A loop arginine is the most distinctive residue of this site on the WhiB family transcriptional regulator from Streptomyces uncialis. Its long, positively charged side chain can make salt bridges, donate hydrogen bonds and pack against neighbours. The binder is an antibody Fv. Every structure and binding effect described here comes from computation, not measurement.

Target sequence: MHLDTSRAACRALTAPDLWYSEPTTGDAKAVCDACPIRRACAEYALAHDEPHGVWGGLTVRERRRILDPDTDHYLDRGGRIRRPCGSFGALLTHRSRGETCARCEATQQQRIEQQRRQAAARRAARQTGAQAPAIAA

Starting design: VH: EVQLLESGPGLVKPSQTLSLTCTVSGGSVSDRDYEWSWIRQHPGKGLEWIGYIYNGEITNYNPSLKSRVAMSVDTSKNQFSLTLSSVTAADTAVYYCARVDRELNAFDIWGQGTLVTVSS VL: DIQMTQSPSSLSASVGDRVTIACRASQSVFKILNWYQQKPGKAPKLLIYAASILQSGVPSRFSGSGSGTDFTLTISSVRPEDFATYFCQQNFFFLATFGQGTKVDIK

This is the structural model for those sequences.
């Protein structure tokens, strides 16, 4: 498996420590976000189990989550880490990227409605002296 | 609801160029969340990926077919197309258009398929 | 090229049986592995993506597992509508390849 780095956005920079330091992973991810080879770079790092640094916008921790068979984290077609639709993590990812997902929005509306019902039940229980039900997780 | 429908001739003579078009309804070929693909299935055999086109211009083809394949998009008709040159009987197959959902990294919607027979 | 090999090529099952289909990649594809169902005369239908995540609308009797090179599709209790051919497919590094298929027939 060969990675062609001739078009890599990070090649133009003189600050390689940006990709290998936890305080600067956000800056490195932003550079990778604009990189034309970001997906190939991310897949290369997964294929070689790269132990250090940000590759293709993925931190070491993110790559380990994708590799871990016990998580539902996965890599999408563009080389970005995702959670399955319907999770709160997926909703946040969709919103941050300007993506619309009806399933994630519907799931969130159901959570909000359940929370409103539980709050109303606690108010009613306080008025009658009964203990309010525990909020569902 | 997005639907894909293949169209083109069902019979092509050897050495000619096979041309197929996929019409997309309920969505847009310009949607950057999707790649537009062709896949074929030979009689009694499995599926063979032919290639995809992304964002109207980025193509990637199966290396075994690359020298004979071209794909394009017509945004005004909401279609994408396949040409396969110099066909032989080995190109007889059911041809599917399909889209890749880039979030899922999977072929989430397929056309119904069209049989193309290469015969004298 | 990443080659995908399914086993068995065919199997017979009775309604209610647990069915297990294996898929092996010639090199690691991590979790970038999908499963499709195809009935005669129909296009394939996506069942599972990312090795283990059910596509919307797919019954929970279908499950997928694996990472790296070895993957499994399981039907926990086969139903009449599940008699079909199943394909695994990888999408690692810009090149899609499919397994040769596993036909599941009624016994």
């Amino acid at each position: 498996m060969h990675l062609d780095t001739s078009r890599a956005a990070c090649r133009a920079l003189t600050a390689p420590d940006l990709w290998y330091s936890e305080p600067t992973t956000g800056d490195a991810k932003a550079v990778c976000d604009a990189c034309p080879i970001r997906r190939a770079c991310a897949e290369y790092a997964l294929a070689h189990d790269e132990p250090h640094g940000v590759w293709g916008g993925l931190t070491v921790r993110e790559r380990r989550r994708i590799l871990d068979p016990d998580t539902d984290h996965y890599l999408d077609r563009g080389g970005r880490i995702r959670r399955p639709c319907g999770s709160f993590g997926a909703l946040l990812t969709h919103r941050s990227r300007g993506e619309t997902c009806a399933r994630c929005e519907a799931t969130q509306q159901q959570r909000i409605e359940q929370q409103r019902r539980q709050a109303a039940a606690r108010r009613a229980a306080r008025q009658t002296g009964a203990q309010a039900p525990a909020i569902a997780a | 609801e997005v639907q894909l429908l293949e169209s083109g001739p069902g019979l092509v003579k050897p050495s000619q160029t096979l041309s197929l078009t996929c019409t997309v309804s309920g969505g847009s070929v310009s949607d950057r969340d999707y790649e537009w693909s062709w896949i074929r299935q030979h009689p009694g055999k499995g599926l063979e990926w032919i290639g995809y086109i992304y964002n109207g211009e980025i193509t990637n083809y199966n290396p075994s077919l690359k020298s004979r394949v071209a794909m394009s998009v017509d945004t005004s008709k909401n279609q994408f197309s396949l040409t396969l040159s110099s066909v032989t009987a080995a190109d007889t197959a059911v041809y599917y258009c399909a889209r890749v959902d880039r979030e899922l990294n999977a072929f989430d919607i397929w056309g119904q398929g069209t049989l193309v027979t290469v015969s004298s | 090229d990443i080659q995908m090999t399914q086993s068995p090529s065919s199997l017979s099952a009775s309604v209610g049986d647990r069915v297990t289909i294996a898929c092996r990649a010639s090199q690691s594809v991590f979790k970038i592995l999908n499963w499709y169902q195809q009935k005669p005369g129909k296009a394939p239908k996506l069942l599972i993506y990312a090795a283990s995540i059910l596509q919307s609308g797919v019954p929970s009797r279908f499950s997928g597992s694996g990472s790296g090179t070895d993957f499994t599709l399981t039907i926990s209790s086969v139903r009449p509508e599940d008699f079909a051919t199943y394909f695994c497919q990888q999408n690692f590094f810009f090149l899609a390849t499919f397994g040769q298929g596993t036909k599941v027939d009624i016994k």

Numbering runs sequentially along each chain, not by an antibody scheme. Residues marked VH or VL are the binder's, and all others are the target's.

At the start, that arginine, Arg77, forms a salt bridge with VH Glu35 and also contacts CDR-H3 and CDR-L3. VL phenylalanines cover a helical patch running from Arg39 to Ala47, while VL Lys31 reaches the backbone between Ile66 and His73. Each round is compared with the incumbent, the best design so far.

## Round 1: CDR-H3 and CDR-L3

Relative to the starting design, VH N105D + VL N91S + VL F94R makes the predicted interaction with the target stronger.

VH Asn105 packs against Asp76 and Arg77 and hydrogen-bonds to the latter. The similarly sized aspartate adds a negative charge and forms salt bridges with both Arg39 and Arg77. At VL 91, a backbone hydrogen bond shifts from Arg77 to Arg39. VL Arg94 gives up the phenylalanine's packing on Arg39, instead lying against Arg77 and bonding to its backbone, although this brings positive charge near both arginines.

The salt bridges are a plausible source of the gain, but no substitution is tested alone. All three carry forward into the new incumbent.

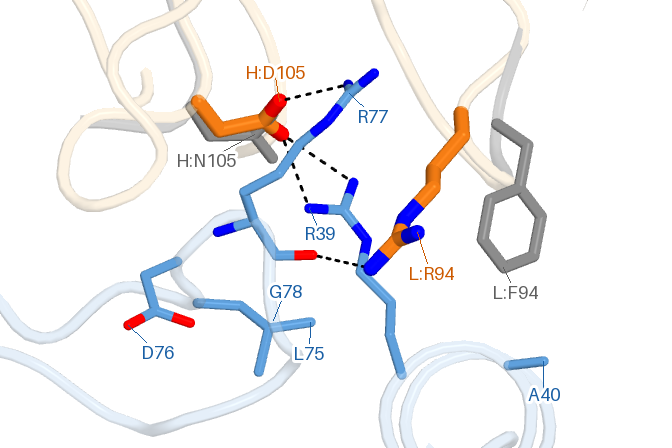
VH N105D and VL F94R near Arg39, Asp76 and Arg77, with old side chains in gray, new ones in orange and target residues in blue. Only one of the repeated predictions is pictured each time, with dashes for its possible hydrogen bonds; the text counts only contacts that most of the models share.

## Round 2: CDR-L2

For VL A50Y + VL S56W, the predicted call is much worse.

In the incumbent, VL Ala50 sits against Tyr74, and VL Ser56 only grazes Arg103. Both become large aromatics, and a tyrosine may not fit where a methyl group already reaches the target. The variant has no reliable modelled pose, so there are no new contacts to check that inference against. Neither substitution is kept.

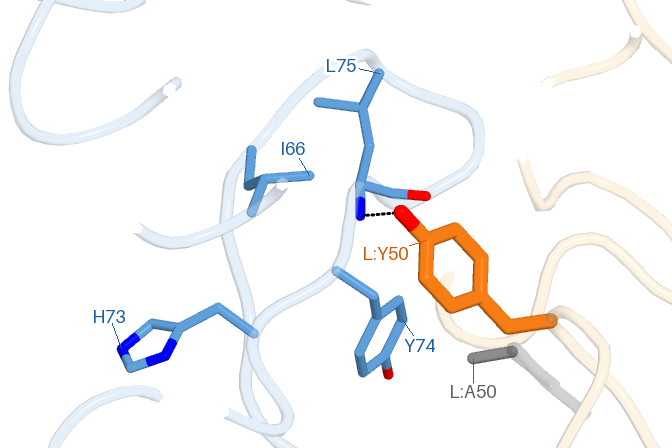
VL A50Y beside Ile66, His73, Tyr74 and Leu75.

## Round 3: CDR-H3, CDR-L1 and CDR-L3

After VH L104P + VL F30L + VL R94I, the binder is predicted to hold the target far more loosely than the incumbent does.

VL Phe30 covers Leu46, Ala47 and Leu67, a hydrophobic surface that the smaller leucine may fill less well. Isoleucine cannot make the side-chain hydrogen bond from VL Arg94 to Arg77. VH Leu104 hardly meets Tyr74, but proline could reshape its loop. With no dependable pose, these possibilities cannot be separated, and the incumbent stays.

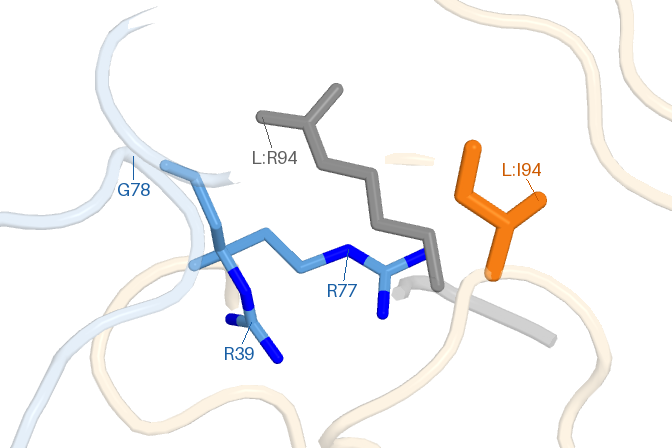
VL R94I, overlaid on the incumbent's pose, near Arg39, Arg77 and Gly78.

## Round 4: Charge in CDR-H3

Relative to the incumbent, VH R102E + VH L104D seems, in the model, to strongly disfavor complex formation.

VH Arg102 packs against Arg77 despite their like charges, and their backbones share a hydrogen bond. Glutamate looks complementary on paper, but it may lose that packing. Together with aspartate at the peripheral VH 104, it also crowds acids around VH Glu103 and VH Asp105. The complex cannot be modelled convincingly, and both substitutions are dropped.

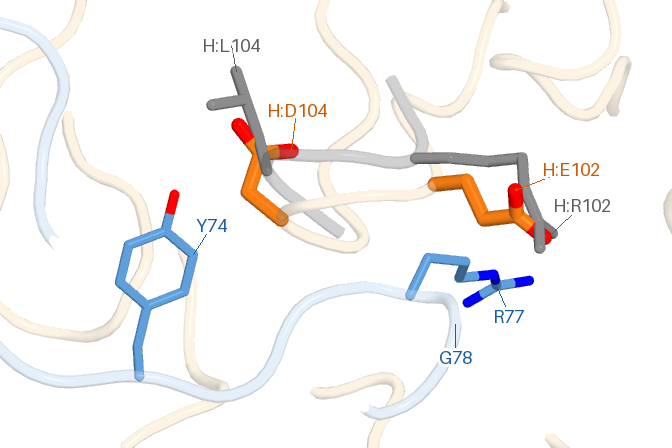
VH R102E and VH L104D, overlaid on the incumbent's pose, near Tyr74 and Arg77.

## Round 5: CDR-H2, CDR-L1 and CDR-L3

Here is what VH Y52R + VL K31M + VL F92Y does to this binder: it sharply lowers predicted affinity.

VL Lys31 hydrogen-bonds to the backbone of Arg65, Ile66, Asp68, Thr71 and His73. Methionine has similar length but lacks the ammonium group that suits backbone carbonyls. VH Tyr52, at the edge of Arg77, becomes a like charge, and VL Phe92 gains a hydroxyl where it packs on Met1 and Glu43. Losing the lysine is a likely cost, though no trustworthy pose confirms it. The incumbent stands.

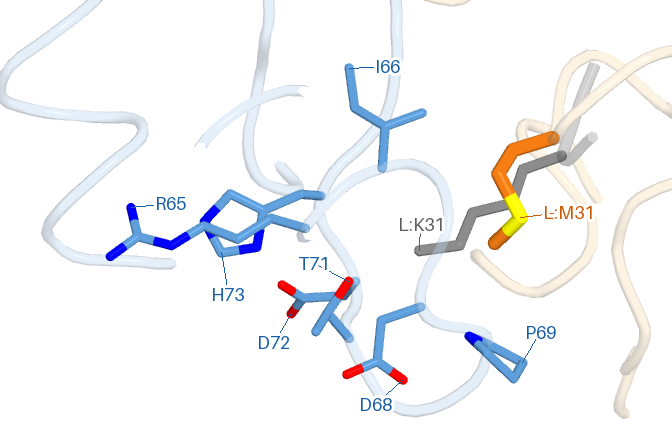
VL K31M, overlaid on the incumbent's pose, near Ile66, Asp68, Thr71 and His73.

## Round 6: CDR-H3 and CDR-L1

Compared with the incumbent, VH V100D + VH E103Q + VL I32V makes the computed interaction far weaker.

VH Glu103 forms a salt bridge with Arg82 and a hydrogen bond with His94. Glutamine keeps the shape but gives up the salt bridge, perhaps outweighing any relief of repulsion from nearby Glu99. Aspartate replaces the nonpolar contact of VH Val100 with Arg77, while VL Ile32 has only marginal contacts to lose. The variant's placement is uncertain, and nothing carries forward.

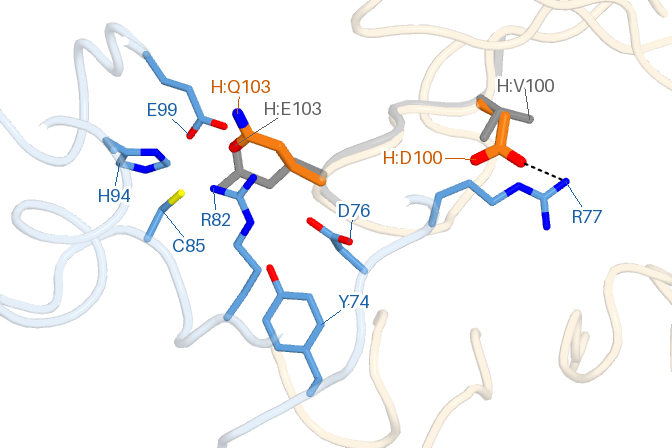
VH E103Q and VH V100D near Arg77, Arg82, His94 and Glu99.

## Round 7: Two basic residues and a ring

For VH R102K + VL K31R + VL F93S, the computed call is far worse.

The first two substitutions preserve charge but change geometry, which could matter against Arg77 and in the backbone pocket around VL Lys31. Serine removes the ring that VL Phe93 lays across Met1, Ala40 and Glu43. No credible pose emerges to show which change hurts, so the incumbent remains.

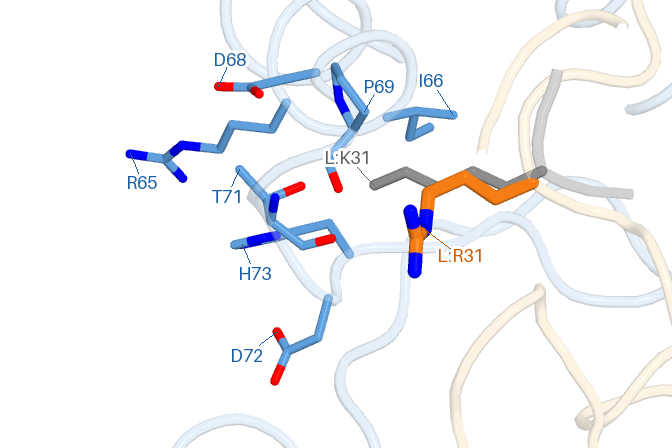
VL K31R, overlaid on the incumbent's pose, near Ile66, Asp68, Thr71 and His73.

## Round 8: CDR-H3, CDR-L2 and CDR-L3

After VH L104D + VL L54M + VL F92I, the binder is expected to hold on much more loosely than the incumbent does.

VH Leu104 only brushes Tyr74, and VL Leu54 has no consistent target contact. The clearest change at the interface is at VL 92, where branched isoleucine replaces a flat ring against Met1 and Glu43. However, VH L104D also features in round 4 and could contribute. The pose is unresolved, and the variant is set aside.

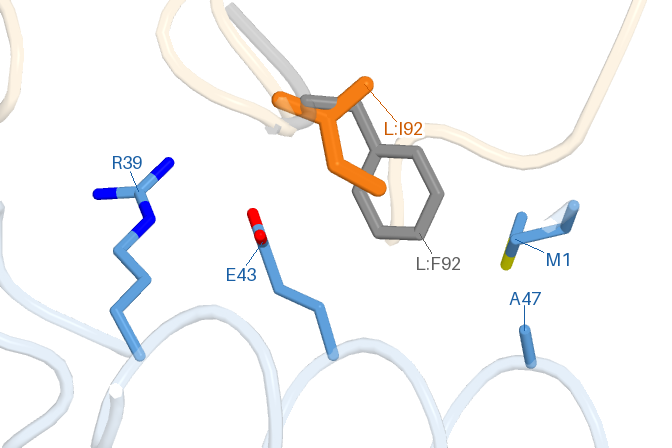
VL F92I, overlaid on the incumbent's pose, near Met1, Glu43 and Ala47.

## Round 9: CDR-H3 and CDR-L1

Relative to the incumbent, VH D105Y + VL Q27L is predicted to strongly disfavor complex formation.

Tyrosine puts a bulky, neutral ring where VH Asp105 bridges Arg39 and Arg77. Since VL Gln27 scarcely reaches Met1, the aspartate's replacement is the likelier cause, although the model offers no firm pose. The incumbent is unchanged.

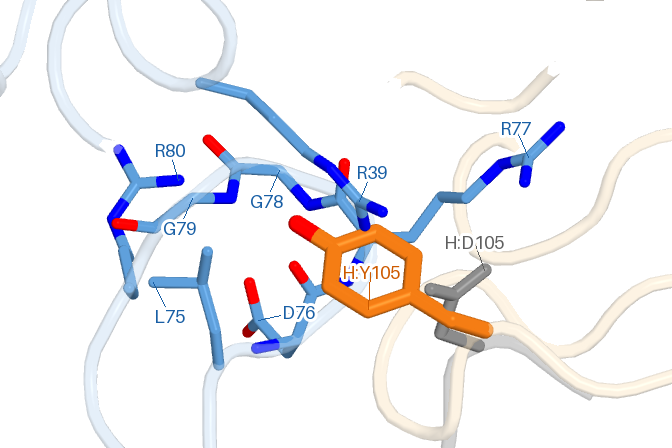
VH D105Y, overlaid on the incumbent's pose, near Arg39, Asp76 and Arg77.

## Round 10: VH 104 and VL 94

Here is what VH L104R + VL R94M does to this binder: it raises predicted affinity.

VL Arg94 holds a positive charge close to Arg39 and Arg77. Methionine gives up the hydrogen bond to the Arg77 backbone but packs against both arginines, plausibly without the repulsion. Nearby, VL Phe93 regains a contact with Tyr44 that it has in the starting design. VH Arg104 only skims Tyr74 and Cys85, so its contacts explain little. The credit cannot be divided, and both substitutions enter the new incumbent.

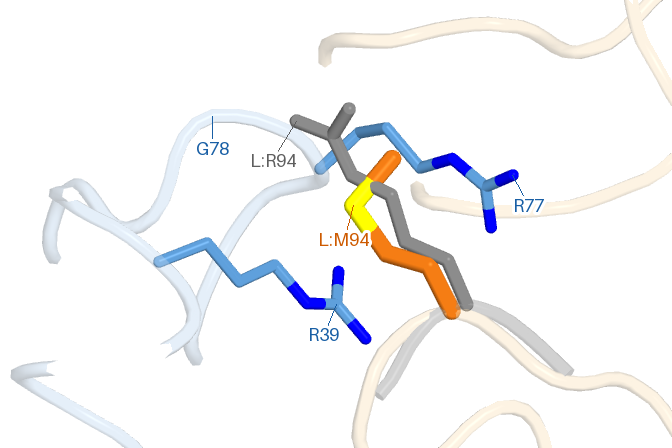
VL R94M near Arg39, Arg77 and Gly78.

## Round 11: CDR-H2 and CDR-H3

Against the new incumbent, VH Y52D + VH R102E + VH D105W makes the modelled interaction much weaker.

Tryptophan cannot form the salt bridges of VH Asp105, and glutamate again replaces VH Arg102 against Arg77. VH Tyr52 has little contact to lose. Acids elsewhere around Arg77 apparently do not compensate, though the variant cannot be placed with confidence. It is discarded.

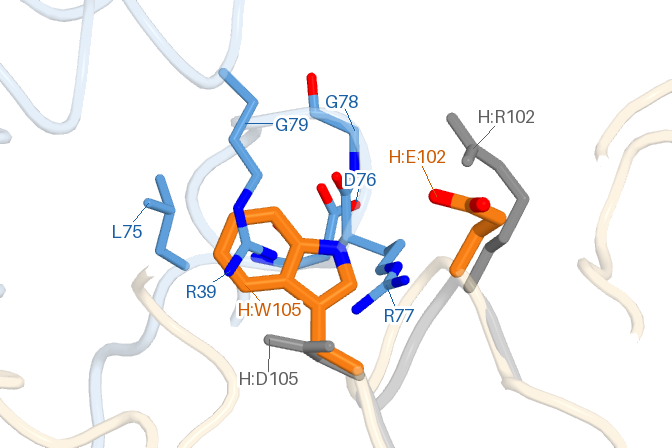
VH D105W and VH R102E, overlaid on the incumbent's pose, near Arg39 and Arg77.

## Round 12: CDR-H3 and CDR-L1

For VH V100F + VH E103Y + VL K31R, the prediction is much worse.

Phenylalanine may crowd Arg77 where VH Val100 fits. Tyrosine at VH 103 forfeits the Arg82 salt bridge, as glutamine does in round 6, and arginine's broad tip may not suit the VL Lys31 pocket. These remain inferences without a reliable pose, and the incumbent holds.

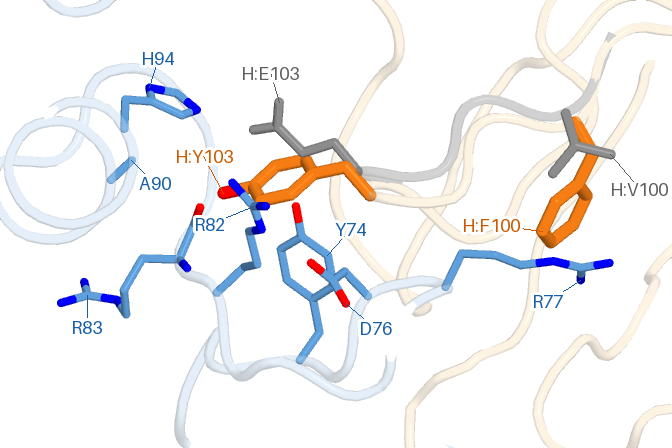
VH E103Y and VH V100F, overlaid on the incumbent's pose, near Arg77, Arg82 and His94.

## Round 13: CDR-H3, CDR-L2 and CDR-L3

After VH R104I + VL I53F + VL M94Y, the binder's predicted hold is far looser than the incumbent's.

Rigid rings replace VL Ile53, which rests on Tyr74 and Pro84, and VL Met94, which packs on Arg39 and Arg77. Crowding is possible, but the starting design accommodates phenylalanine at VL 94, and VH 104 makes little contact. The old contacts leave the loss unexplained, and no dependable pose supplies new ones. None of these substitutions is kept.

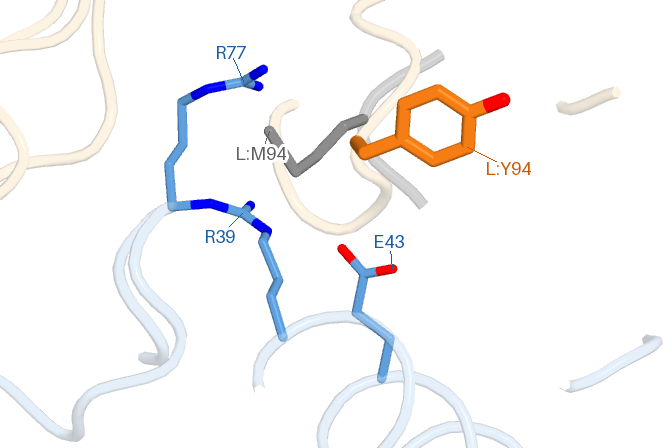
VL M94Y near Arg39, Glu43 and Arg77.

## Round 14: CDR-H3, VL framework and CDR-L3

Relative to the incumbent, VH R102E + VL Y49K + VL F93Y appears in the model to heavily disfavor complex formation.

Lysine removes the aromatic packing of VL Tyr49 on Tyr74, while VL Phe93 gains a hydroxyl against Met1, Ala40, Glu43 and Tyr44. Every variant containing VH R102E, this one included, lacks a convincing pose, but that substitution is never tested alone. The incumbent stays.

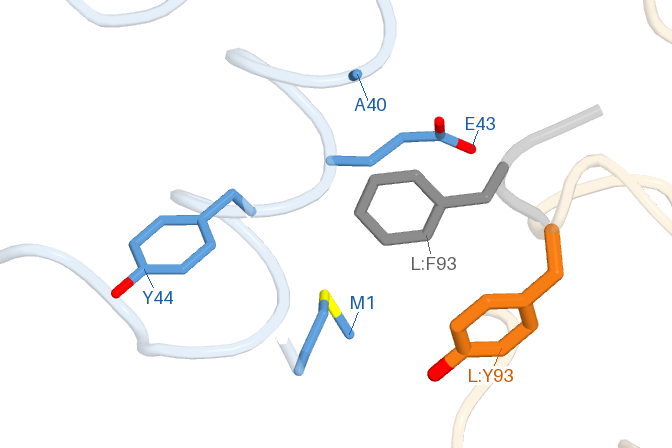
VL F93Y, overlaid on the incumbent's pose, near Met1, Ala40, Glu43 and Tyr44.

## What the target wants

The best design comes from round 10 and differs from the start by VH L104R + VH N105D + VL N91S + VL F94M. It is predicted to bind far better than the starting design, with moderate confidence in the modelled interface.

Final design: VH: EVQLLESGPGLVKPSQTLSLTCTVSGGSVSDRDYEWSWIRQHPGKGLEWIGYIYNGEITNYNPSLKSRVAMSVDTSKNQFSLTLSSVTAADTAVYYCARVDRERDAFDIWGQGTLVTVSS VL: DIQMTQSPSSLSASVGDRVTIACRASQSVFKILNWYQQKPGKAPKLLIYAASILQSGVPSRFSGSGSGTDFTLTISSVRPEDFATYFCQQSFFMLATFGQGTKVDIK

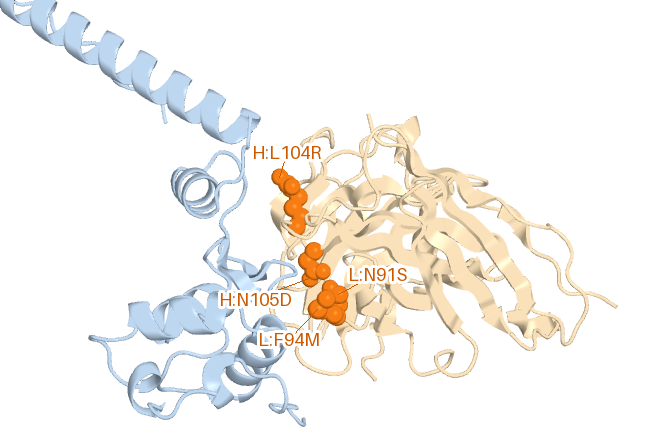
The whole final complex, with the target in pale blue, the binder in pale orange and side chains that differ from the start as orange spheres.

The predictions favor well-placed acids facing the target's arginines: VH Asp105 for Arg39 and Arg77, VH Glu35 for Arg77, and VH Glu103 for Arg82. Around Arg77, they favor packing from compact VH Val100, long VH Arg102 and flexible, neutral VL Met94, with VL Ser91 bonding to Arg39. VL Lys31 supplies the donor for the backbone pocket. Phenylalanines at VL 30, 92 and 93 cover the helical patch, while VL Tyr49, small VL Ala50 and VL Ile53 meet Tyr74.

Because substitutions always come in groups, the cautions are provisional. The predictions argue against replacing VL Lys31 or the CDR-H3 acids, altering the VL phenylalanines that cover the helix, adding bulk beside Tyr74, and introducing acids at VH 100, 102 or 104 simply because Arg77 is near.